Mutating a minibinder against urease accessory protein UreE

The target was urease accessory protein UreE from Pseudomonadota, or possibly one domain of it: MDEFTQIVGDADKVGGVSDTLFLEYAKREKTRLKAVLDSGESIGIKLPRGTVVRGGDHLWSESGRVILVSAAEEPVSTAYSDNPELLARIAYHLGNRHVWVQVGPAWVRYLTDHVLDDMVWGLGCEPVNENAPFEPEGGAYHVHSHEH

The starting minibinder was: QEWERKLELYRLYQRLKRLLRAQGADPDSIREVRRILQRAMRNDQIDEAIAIFRRRIAEAERQQ

A model of the two together, with the target as the first chain:
């Protein structure tokens, strides 16, 4: 089973991208997992601790292969609003519950959950249930981690 | 931008819902409009739903 061990940039794509991996966010946050490529091939992922894979990232294996990771569509709820104060309040209350939150222009997104949907509706916005790629905000302190 | 079209659809949904309520529409009519929105969002049929809601808004406004 081929193992993919690094996120790589454009300079490392010699020979091109050989396959695609569709993953939901919960799996892209893991650093060790088995996965199945779009072709049906089973592979291993072993990334450095603390790595989060985003849609559009490329992974490299010791066999010299490069694959594209795409964010799979998954069940999400989106609060659309032209009121930035309301969106900020929604994002605040979701974050206070330690919910993964994606912030976009005029919208806030989270994984569909009926309790969270009821909370968001009570704050003044009727959430929409849809299937979409999910790329929640990283922890603000993650980039300030102490590397001593 | 895809999110811009989804936001436009959501605005039309809210406007149609307000018009129907002001005209005394029953809850089944409101649930139908919500179902159209949800299906469009789940199936990426945004432009089709925009067209539907614009037509229904125009019809509702003509009855005022």
């Amino acid at each position: 089973m081929d193992e993919f061990t690094q996120i790589v940039g454009d300079a490392d794509k010699v020979g091109g991208v050989s396959d695609t991996l569709f993953l939901e966010y919960a799996k892209r946050e893991k650093t060790r997992l088995k996965a199945v490529l779009d072709s049906g091939e089973s592979i291993g992922i072993k990334l450095p601790r603390g790595t989060v894979v985003r849609g559009g990232d490329h992974l490299w294996s010791e066999s010299g292969r490069v694959i594209l990771v795409s964010a799979a569509e998954e069940p999400v709820s989106t609060a659309y609003s032209d009121n930035p104060e309301l969106l900020a309040r929604i994002a605040y209350h979701l974050g206070n519950r330690h919910v993964w939150v994606q912030v976009g222009p005029a919208w806030v997104r989270y994984l569909t959950d009926h309790v969270l949907d009821d909370m968001v509706w009570g704050l003044g916005c009727e959430p929409v249930n849809e299937n979409a790629p999910f790329e929640p905000e990283g922890g603000a302190y993650h980039v300030h981690s102490h590397e001593h | 931008q895809e999110w811009e079209r989804k936001l436009e659809l959501y605005r039309l949904y809210q406007r149609l819902k307000r018009l129907l309520r002001a005209q005394g529409a029953d809850p089944d009519s409101i649930r139908e409009v919500r179902r159209i929105l949800q299906r469009a969002m789940r199936n990426d049929q945004i432009d089709e739903a925009i067209a539907i809601f614009r037509r229904r808004i125009a019809e509702a406004e003509r009855q005022q």

All structures came from models, and their effects on binding were predicted rather than measured.

The first variant made the mutation M41F in the starting design, the initial reference. Met41, on the binder's second helix, had packed against target Val128. The variant was predicted to bind more tightly and became the reference. Phe41 kept that contact and also reached target Tyr80 and Glu130, probably because a broad ring covered these strand residues better than a thin, flexible chain. Nearby, binder Leu37 came to rest on target Val128, and binder Arg42 gained a hydrogen bond to target Asn129.

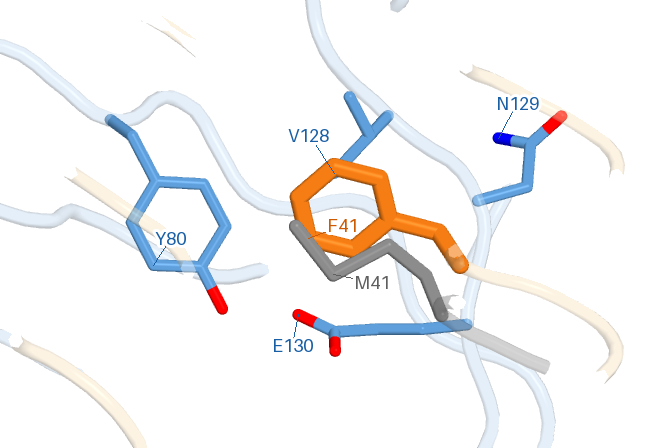
M41F beside target Tyr80, Val128, Asn129 and Glu130, with the old side chain in gray, the new one in orange and the target's residues in blue. In every panel, a dashed line is a polar contact in that particular model; the discussion ignores those that don't recur across predictions.

R11Q, Y13K, R34M and Q38K were tried together. Binder Arg11 had formed a salt bridge with target Asp82, binder Tyr13 and Arg34 had engaged target Glu126, and binder Gln38 had hydrogen-bonded to the backbone of target Asn129. This combination was predicted to bind much more weakly and was dropped. It could not be placed reliably on the target. Removing arginines opposite acidic residues may have contributed, though no mutation could be singled out.

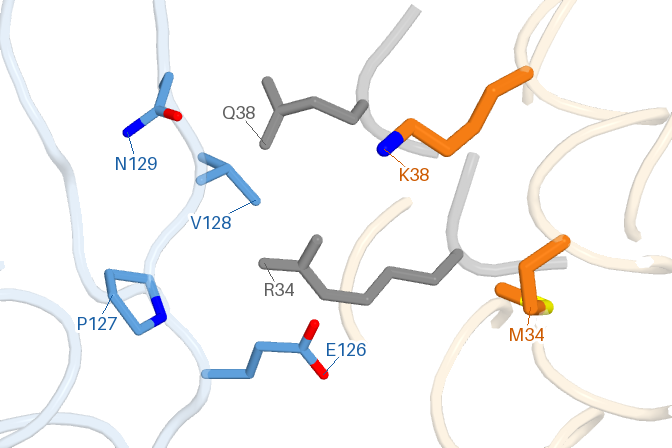
Q38K and R34M laid onto the reference pose, near target Glu126, Pro127, Val128 and Asn129.

The next variant carried K6Y, L7W, Q38R and F41M. Binder Lys6, Leu7 and Phe41 had all touched target Tyr80, Lys6 had also paired with target Glu130, and binder Gln38 had met target Asn129. Predicted to bind far more weakly, the variant left the reference unchanged. Its position was uncertain, but it gave up the helpful Phe41 ring and a salt bridge, and its new aromatic residues may have crowded the site.

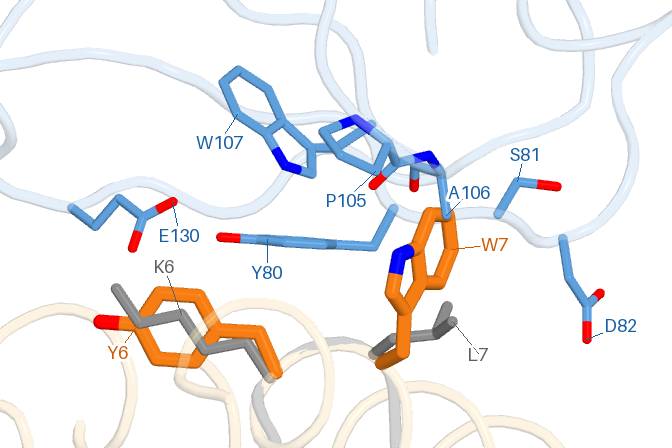
L7W and K6Y on the reference pose, with target residues including Tyr80, Ser81, Trp107 and Glu130.

R11I, K17N, R34Q and F41N followed. Binder Arg11 had paired with target Asp82, binder Lys17 and Arg34 with target Glu126, and binder Phe41 had covered target Tyr80, Val128 and Glu130. The result was predicted to bind much more weakly and was discarded. No dependable complex emerged. Losing both positive charge and a large nonpolar surface offered a plausible explanation.

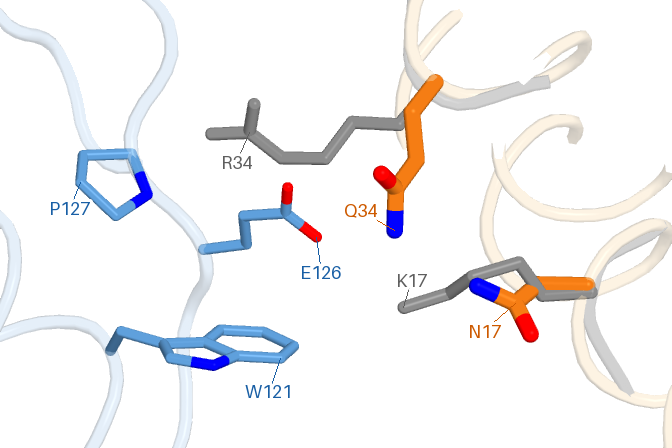
R34Q and K17N overlaid on the reference pose, beside target Trp121, Glu126 and Pro127.

The single mutation L9I changed a residue on the binder's first helix that had no lasting contact with the target. The variant was predicted to bind more weakly, so Leu9 stayed. Ile9 made no regular contact either, yet binder Leu37 and Arg42 lost their respective contacts with target Val128 and Asn129. Isoleucine branches close to the backbone and suits helices less well, so it may have shifted the binder's own packing.

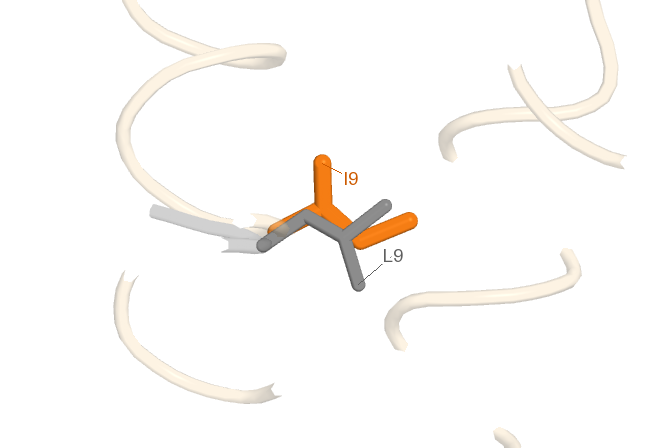
L9I, with no target residue near enough to be drawn.

Another variant combined Q1S, Y10H, L37N and Q38R. Binder Gln1 had no regular target partner, while binder Tyr10 had packed against target Tyr80 and Glu126 and hydrogen-bonded to the latter's backbone. Binder Leu37 and Gln38 had contacted target Val128 and Asn129, respectively. This variant was predicted to bind more tightly, and all four mutations entered the reference.

His10 lay against target Tyr80 and hydrogen-bonded to its backbone, Arg38 formed a salt bridge with target Glu126, and Asn37 only grazed target Val128. Ser1 remained uninvolved. Binder Leu7 gained contact with target Ala106, while binder Arg42 lost its hydrogen bond. The new polar pairings may have outweighed the losses, but their shares could not be separated.

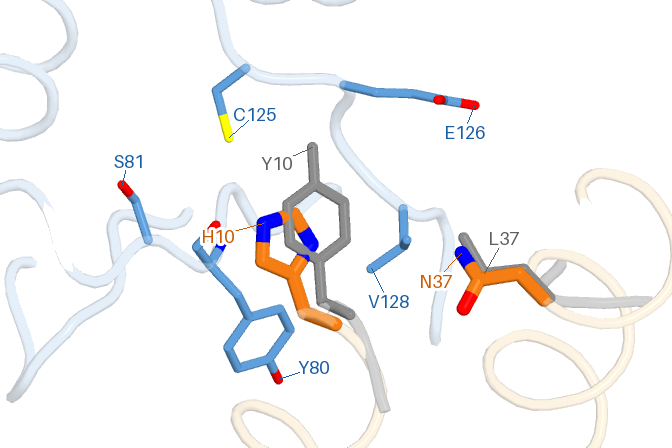
Y10H and L37N with target Tyr80, Ser81, Cys125, Glu126 and Val128.

K6T, L7Y, H10L and R38Q came next. Binder Lys6 and Arg38 had formed salt bridges with target Glu130 and Glu126, respectively, binder Leu7 had touched target Ser81 and Ala106, and binder His10 had held the backbone of target Tyr80. The variant was set aside, being predicted to bind far more weakly. Its placement was unresolved, but leucine cannot make a side-chain hydrogen bond and neutral residues cannot make salt bridges, so lost polar pairing was a possible cause.

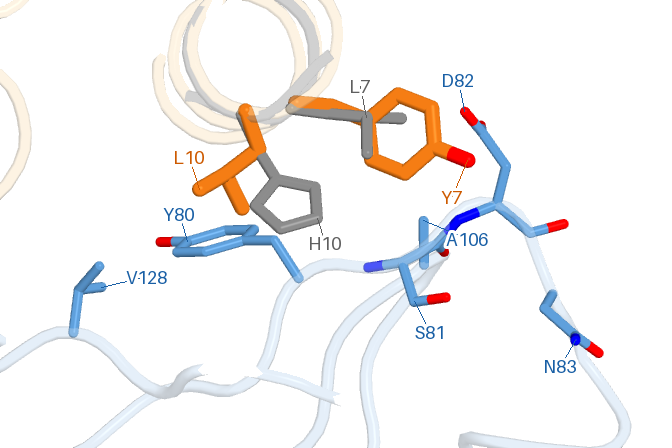
H10L and L7Y laid onto the reference pose, near target Tyr80, Ser81, Asp82 and Ala106.

A further variant introduced K6Y, R11A, K17V and F41L. Binder Lys6, Arg11 and Lys17 had paired with target Glu130, Asp82 and Glu126, in that order, and binder Phe41 had rested on target Tyr80, Val128 and Glu130. It was predicted to bind much more weakly, and the reference stood. With no trustworthy arrangement to inspect, reduced attraction to the acidic surface and loss of the ring remained only likely explanations.

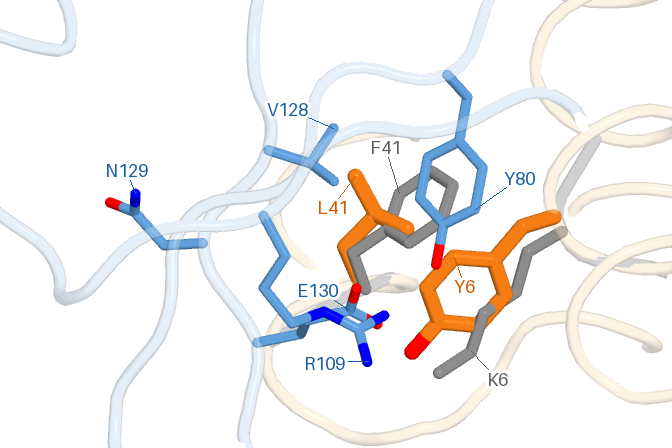
F41L and K6Y on the reference pose, with target Tyr80, Arg109, Val128 and Glu130.

R11L was then made alone. Arg11, on the binder's first helix, had both packed against target Asp82 and formed a salt bridge with it. With leucine there, the design was predicted to bind more tightly and became the reference. Leu11 kept the packing without the charge, and contact with target Ala106 passed from binder Leu7 to binder Trp3. A salt bridge open to water often contributes little, so a less flexible, helix-friendly side chain may have supplied the useful contact at lower cost.

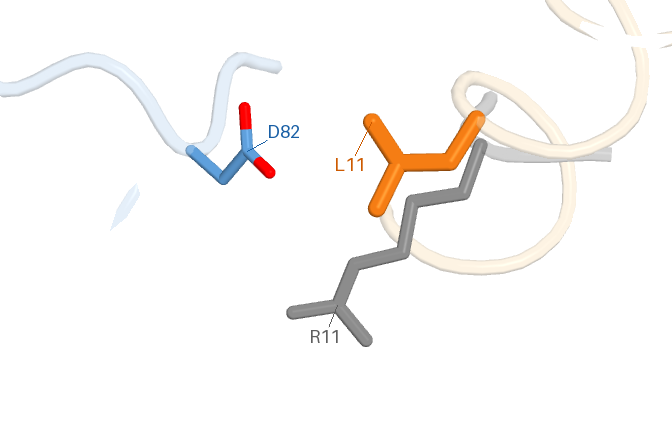
R11L beside target Asp82.

K6I replaced binder Lys6, which had lain against target Tyr80 and formed a salt bridge with target Glu130. This mutation alone gave a design predicted to bind far more weakly, and Lys6 was retained. The variant found no well-defined position. Lysine offers a hydrocarbon stem for a ring and a charged tip for a carboxylate, and the shorter, branched isoleucine probably could not fill both roles.

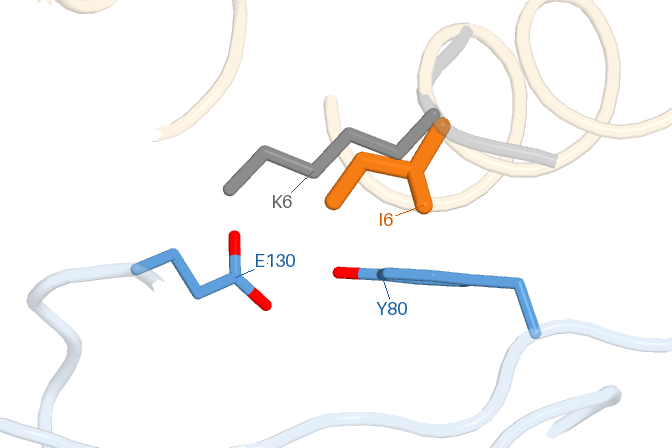
K6I overlaid on the reference pose, with target Tyr80 and Glu130.

R34L altered binder Arg34, which by then only brushed target Trp121 and Glu126. The variant was predicted to bind more weakly and was not kept. Leu34 had just a faint contact with target Glu126, and binder Arg38 lost its salt bridge to that residue. Arg34 may therefore have helped indirectly, by adding positive charge nearby or by supporting its neighbor one helical turn away.

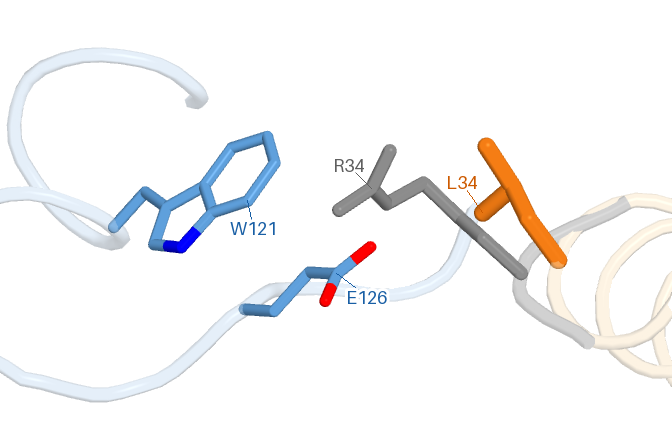
R34L near target Trp121 and Glu126.

In L7E, glutamate replaced the binder leucine that had packed against target Tyr80 and Ser81. The reference held, since this variant was predicted to bind much more weakly. Its contacts could not be established. Burying a carboxylate is costly, and the nearby target Asp82 may also have repelled it.

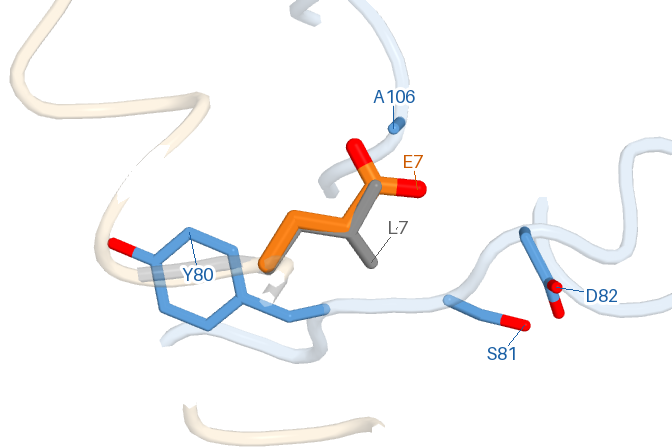
L7E on the reference pose, beside target Tyr80, Ser81, Asp82 and Ala106.

L11A shortened the binder side chain that had rested on target Asp82. The alanine version was predicted to bind more weakly, so Leu11 remained. Ala11 had no consistent target contact, although binder Leu7 regained target Ala106. Together with R11L, this suggested that the position benefited from enough length to reach Asp82 but did not need a positive charge.

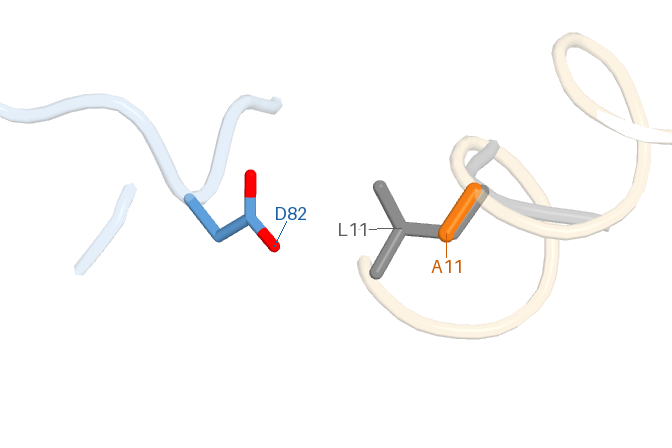
L11A next to target Asp82.

K6M, H10D, K17E and F41V were applied as a set. Binder Lys6, His10 and Phe41 had surrounded target Tyr80, with Lys6 also paired to target Glu130, and binder Lys17 had paired with target Glu126. Predicted to bind far more weakly, the set was abandoned. No convincing complex was obtained. New negative charges facing an acidic surface, along with thinner coverage of Tyr80, could have been responsible.

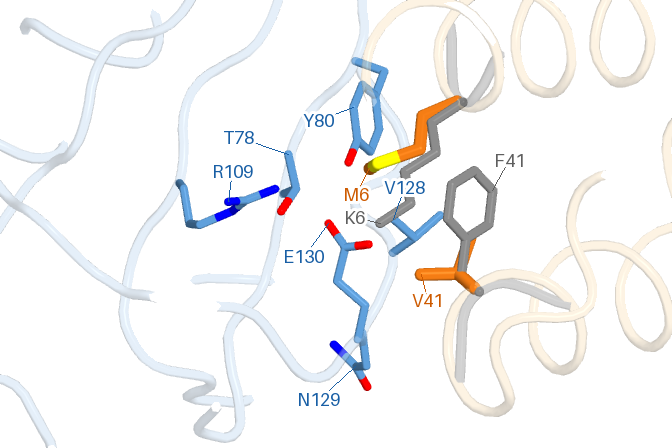
F41V and K6M laid onto the reference pose, with target residues including Tyr80, Val128 and Glu130.

L7M exchanged binder Leu7, which had touched target Tyr80 and Ser81, for another nonpolar residue. The variant was predicted to bind much more weakly and was not carried forward. Met7 kept those contacts and added target Asp82. Binder Arg34 settled against target Glu126, while binder Trp3 lost target Ala106. These modest shifts did not explain so large a drop.

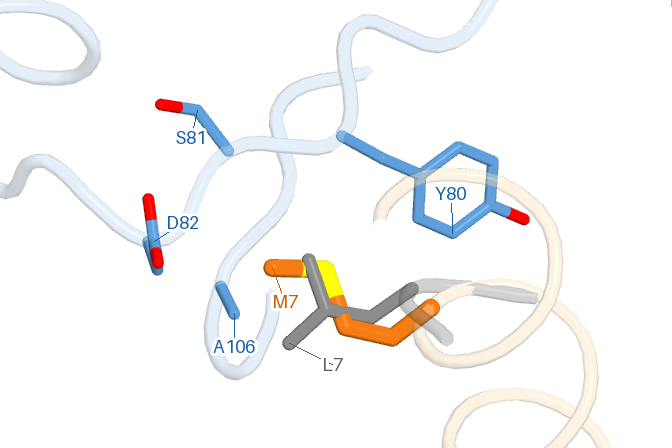
L7M with target Tyr80, Ser81, Asp82 and Ala106.

R38L changed binder Arg38, a salt-bridge partner of target Glu126. Here the design was predicted to bind far more weakly, and the arginine was kept. Leu38 merely skimmed target Asn129. Binder Gln14 picked up a hydrogen bond to target Glu126, but this neutral contact apparently could not replace the charged pair. The same exchange had helped at position 11, so its value depended on the site.

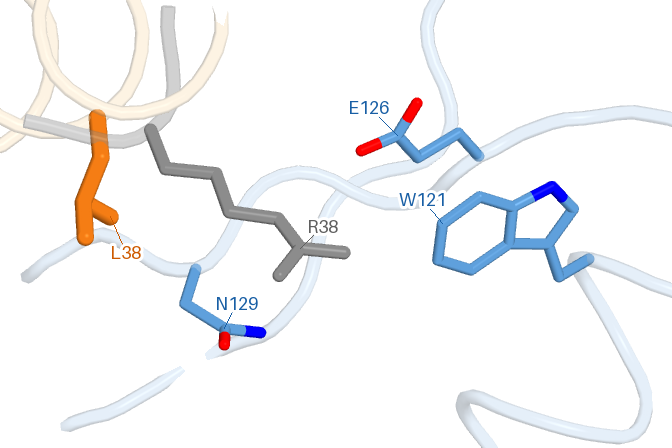
R38L near target Trp121, Glu126 and Asn129.

L11E, Y13N, N37Y and R38Y were combined in one variant. Binder Leu11 had touched target Asp82, binder Tyr13 and Arg38 had engaged target Glu126, and binder Asn37 had lightly met target Val128. It was predicted to bind much more weakly and was rejected. Its orientation was uncertain. Loss of Arg38 probably contributed, given R38L, and Glu11 may have been repelled by target Asp82.

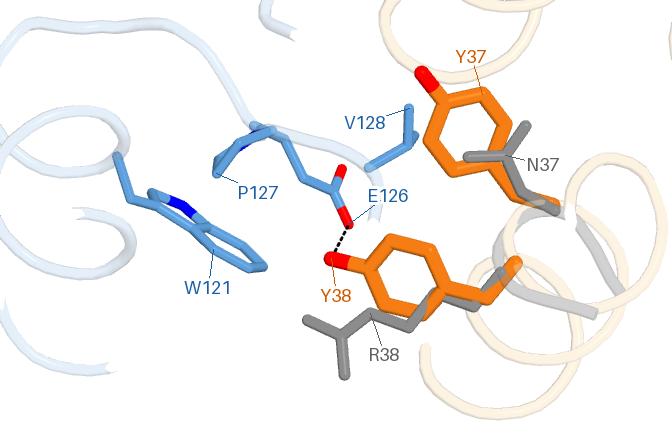
R38Y and N37Y with target Trp121, Glu126, Pro127 and Val128.

Another combination was K6R, Y13F, R34E and N37L. Binder Lys6 had contacted target Tyr80 and Glu130, and binder Tyr13 had hydrogen-bonded to target Glu126. Binder Arg34 had grazed target Trp121 and Glu126, as binder Asn37 had target Val128. The variant was predicted to bind far more weakly, leaving the reference in place. It had no reliable placement. Phe13 lacked the bonding hydroxyl and Glu34 brought a like charge near target Glu126, so the result did not show whether arginine alone could replace Lys6.

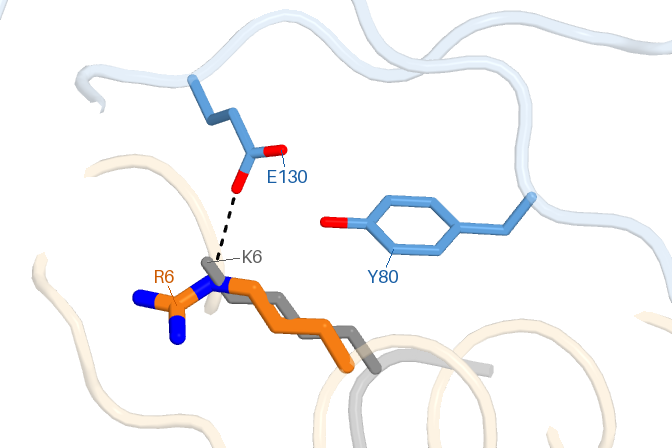
K6R beside target Tyr80 and Glu130.

The best design overall carried Q1S, Y10H, R11L, L37N, Q38R and M41F. It was predicted to bind much more tightly than the start, with a confidently modelled interface, and its sequence was: SEWERKLELHLLYQRLKRLLRAQGADPDSIREVRRINRRAFRNDQIDEAIAIFRRRIAEAERQQ

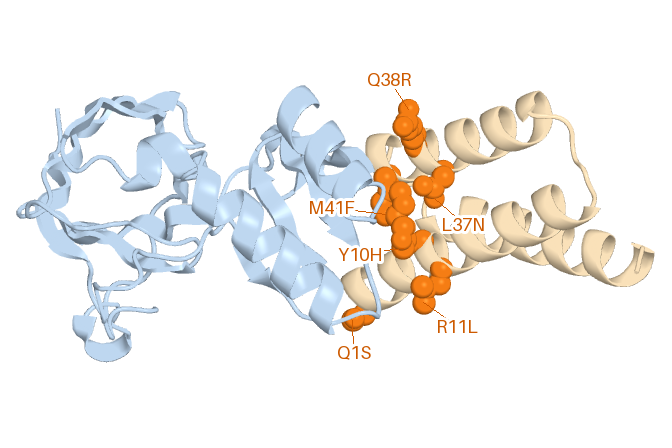
The whole final complex, with the target in pale blue, the binder in pale orange and the side chains that differ from the start as orange spheres.

The predictions favored a binder that covered target Tyr80 and Val128 and offered positive charges to the neighboring glutamates. Around target Tyr80, this meant an aromatic ring at binder position 41, leucine at 7, and a lysine at 6 that also reached target Glu130. Binder His10 added a hydrogen bond to the target backbone, though its benefit was never isolated. Target Glu126 was best served by arginine at binder position 38, accompanied by Lys17, the Tyr13 hydroxyl and a nearby Arg34. At binder position 11, leucine was preferred to arginine or alanine against target Asp82. Binder Trp3 lay on target Pro105, Ala106 and Trp107, and binder Arg42 hydrogen-bonded to target Asn129 in the final model, but neither was varied.

The predictions disfavored replacing binder Lys6, Arg34 or Arg38 with nonpolar residues, and every variant that added an acidic side chain to this face did poorly, although only L7E tested that alone. They also argued against assuming that similar side chains are interchangeable: both L7M at the interface and L9I away from it were predicted to weaken binding.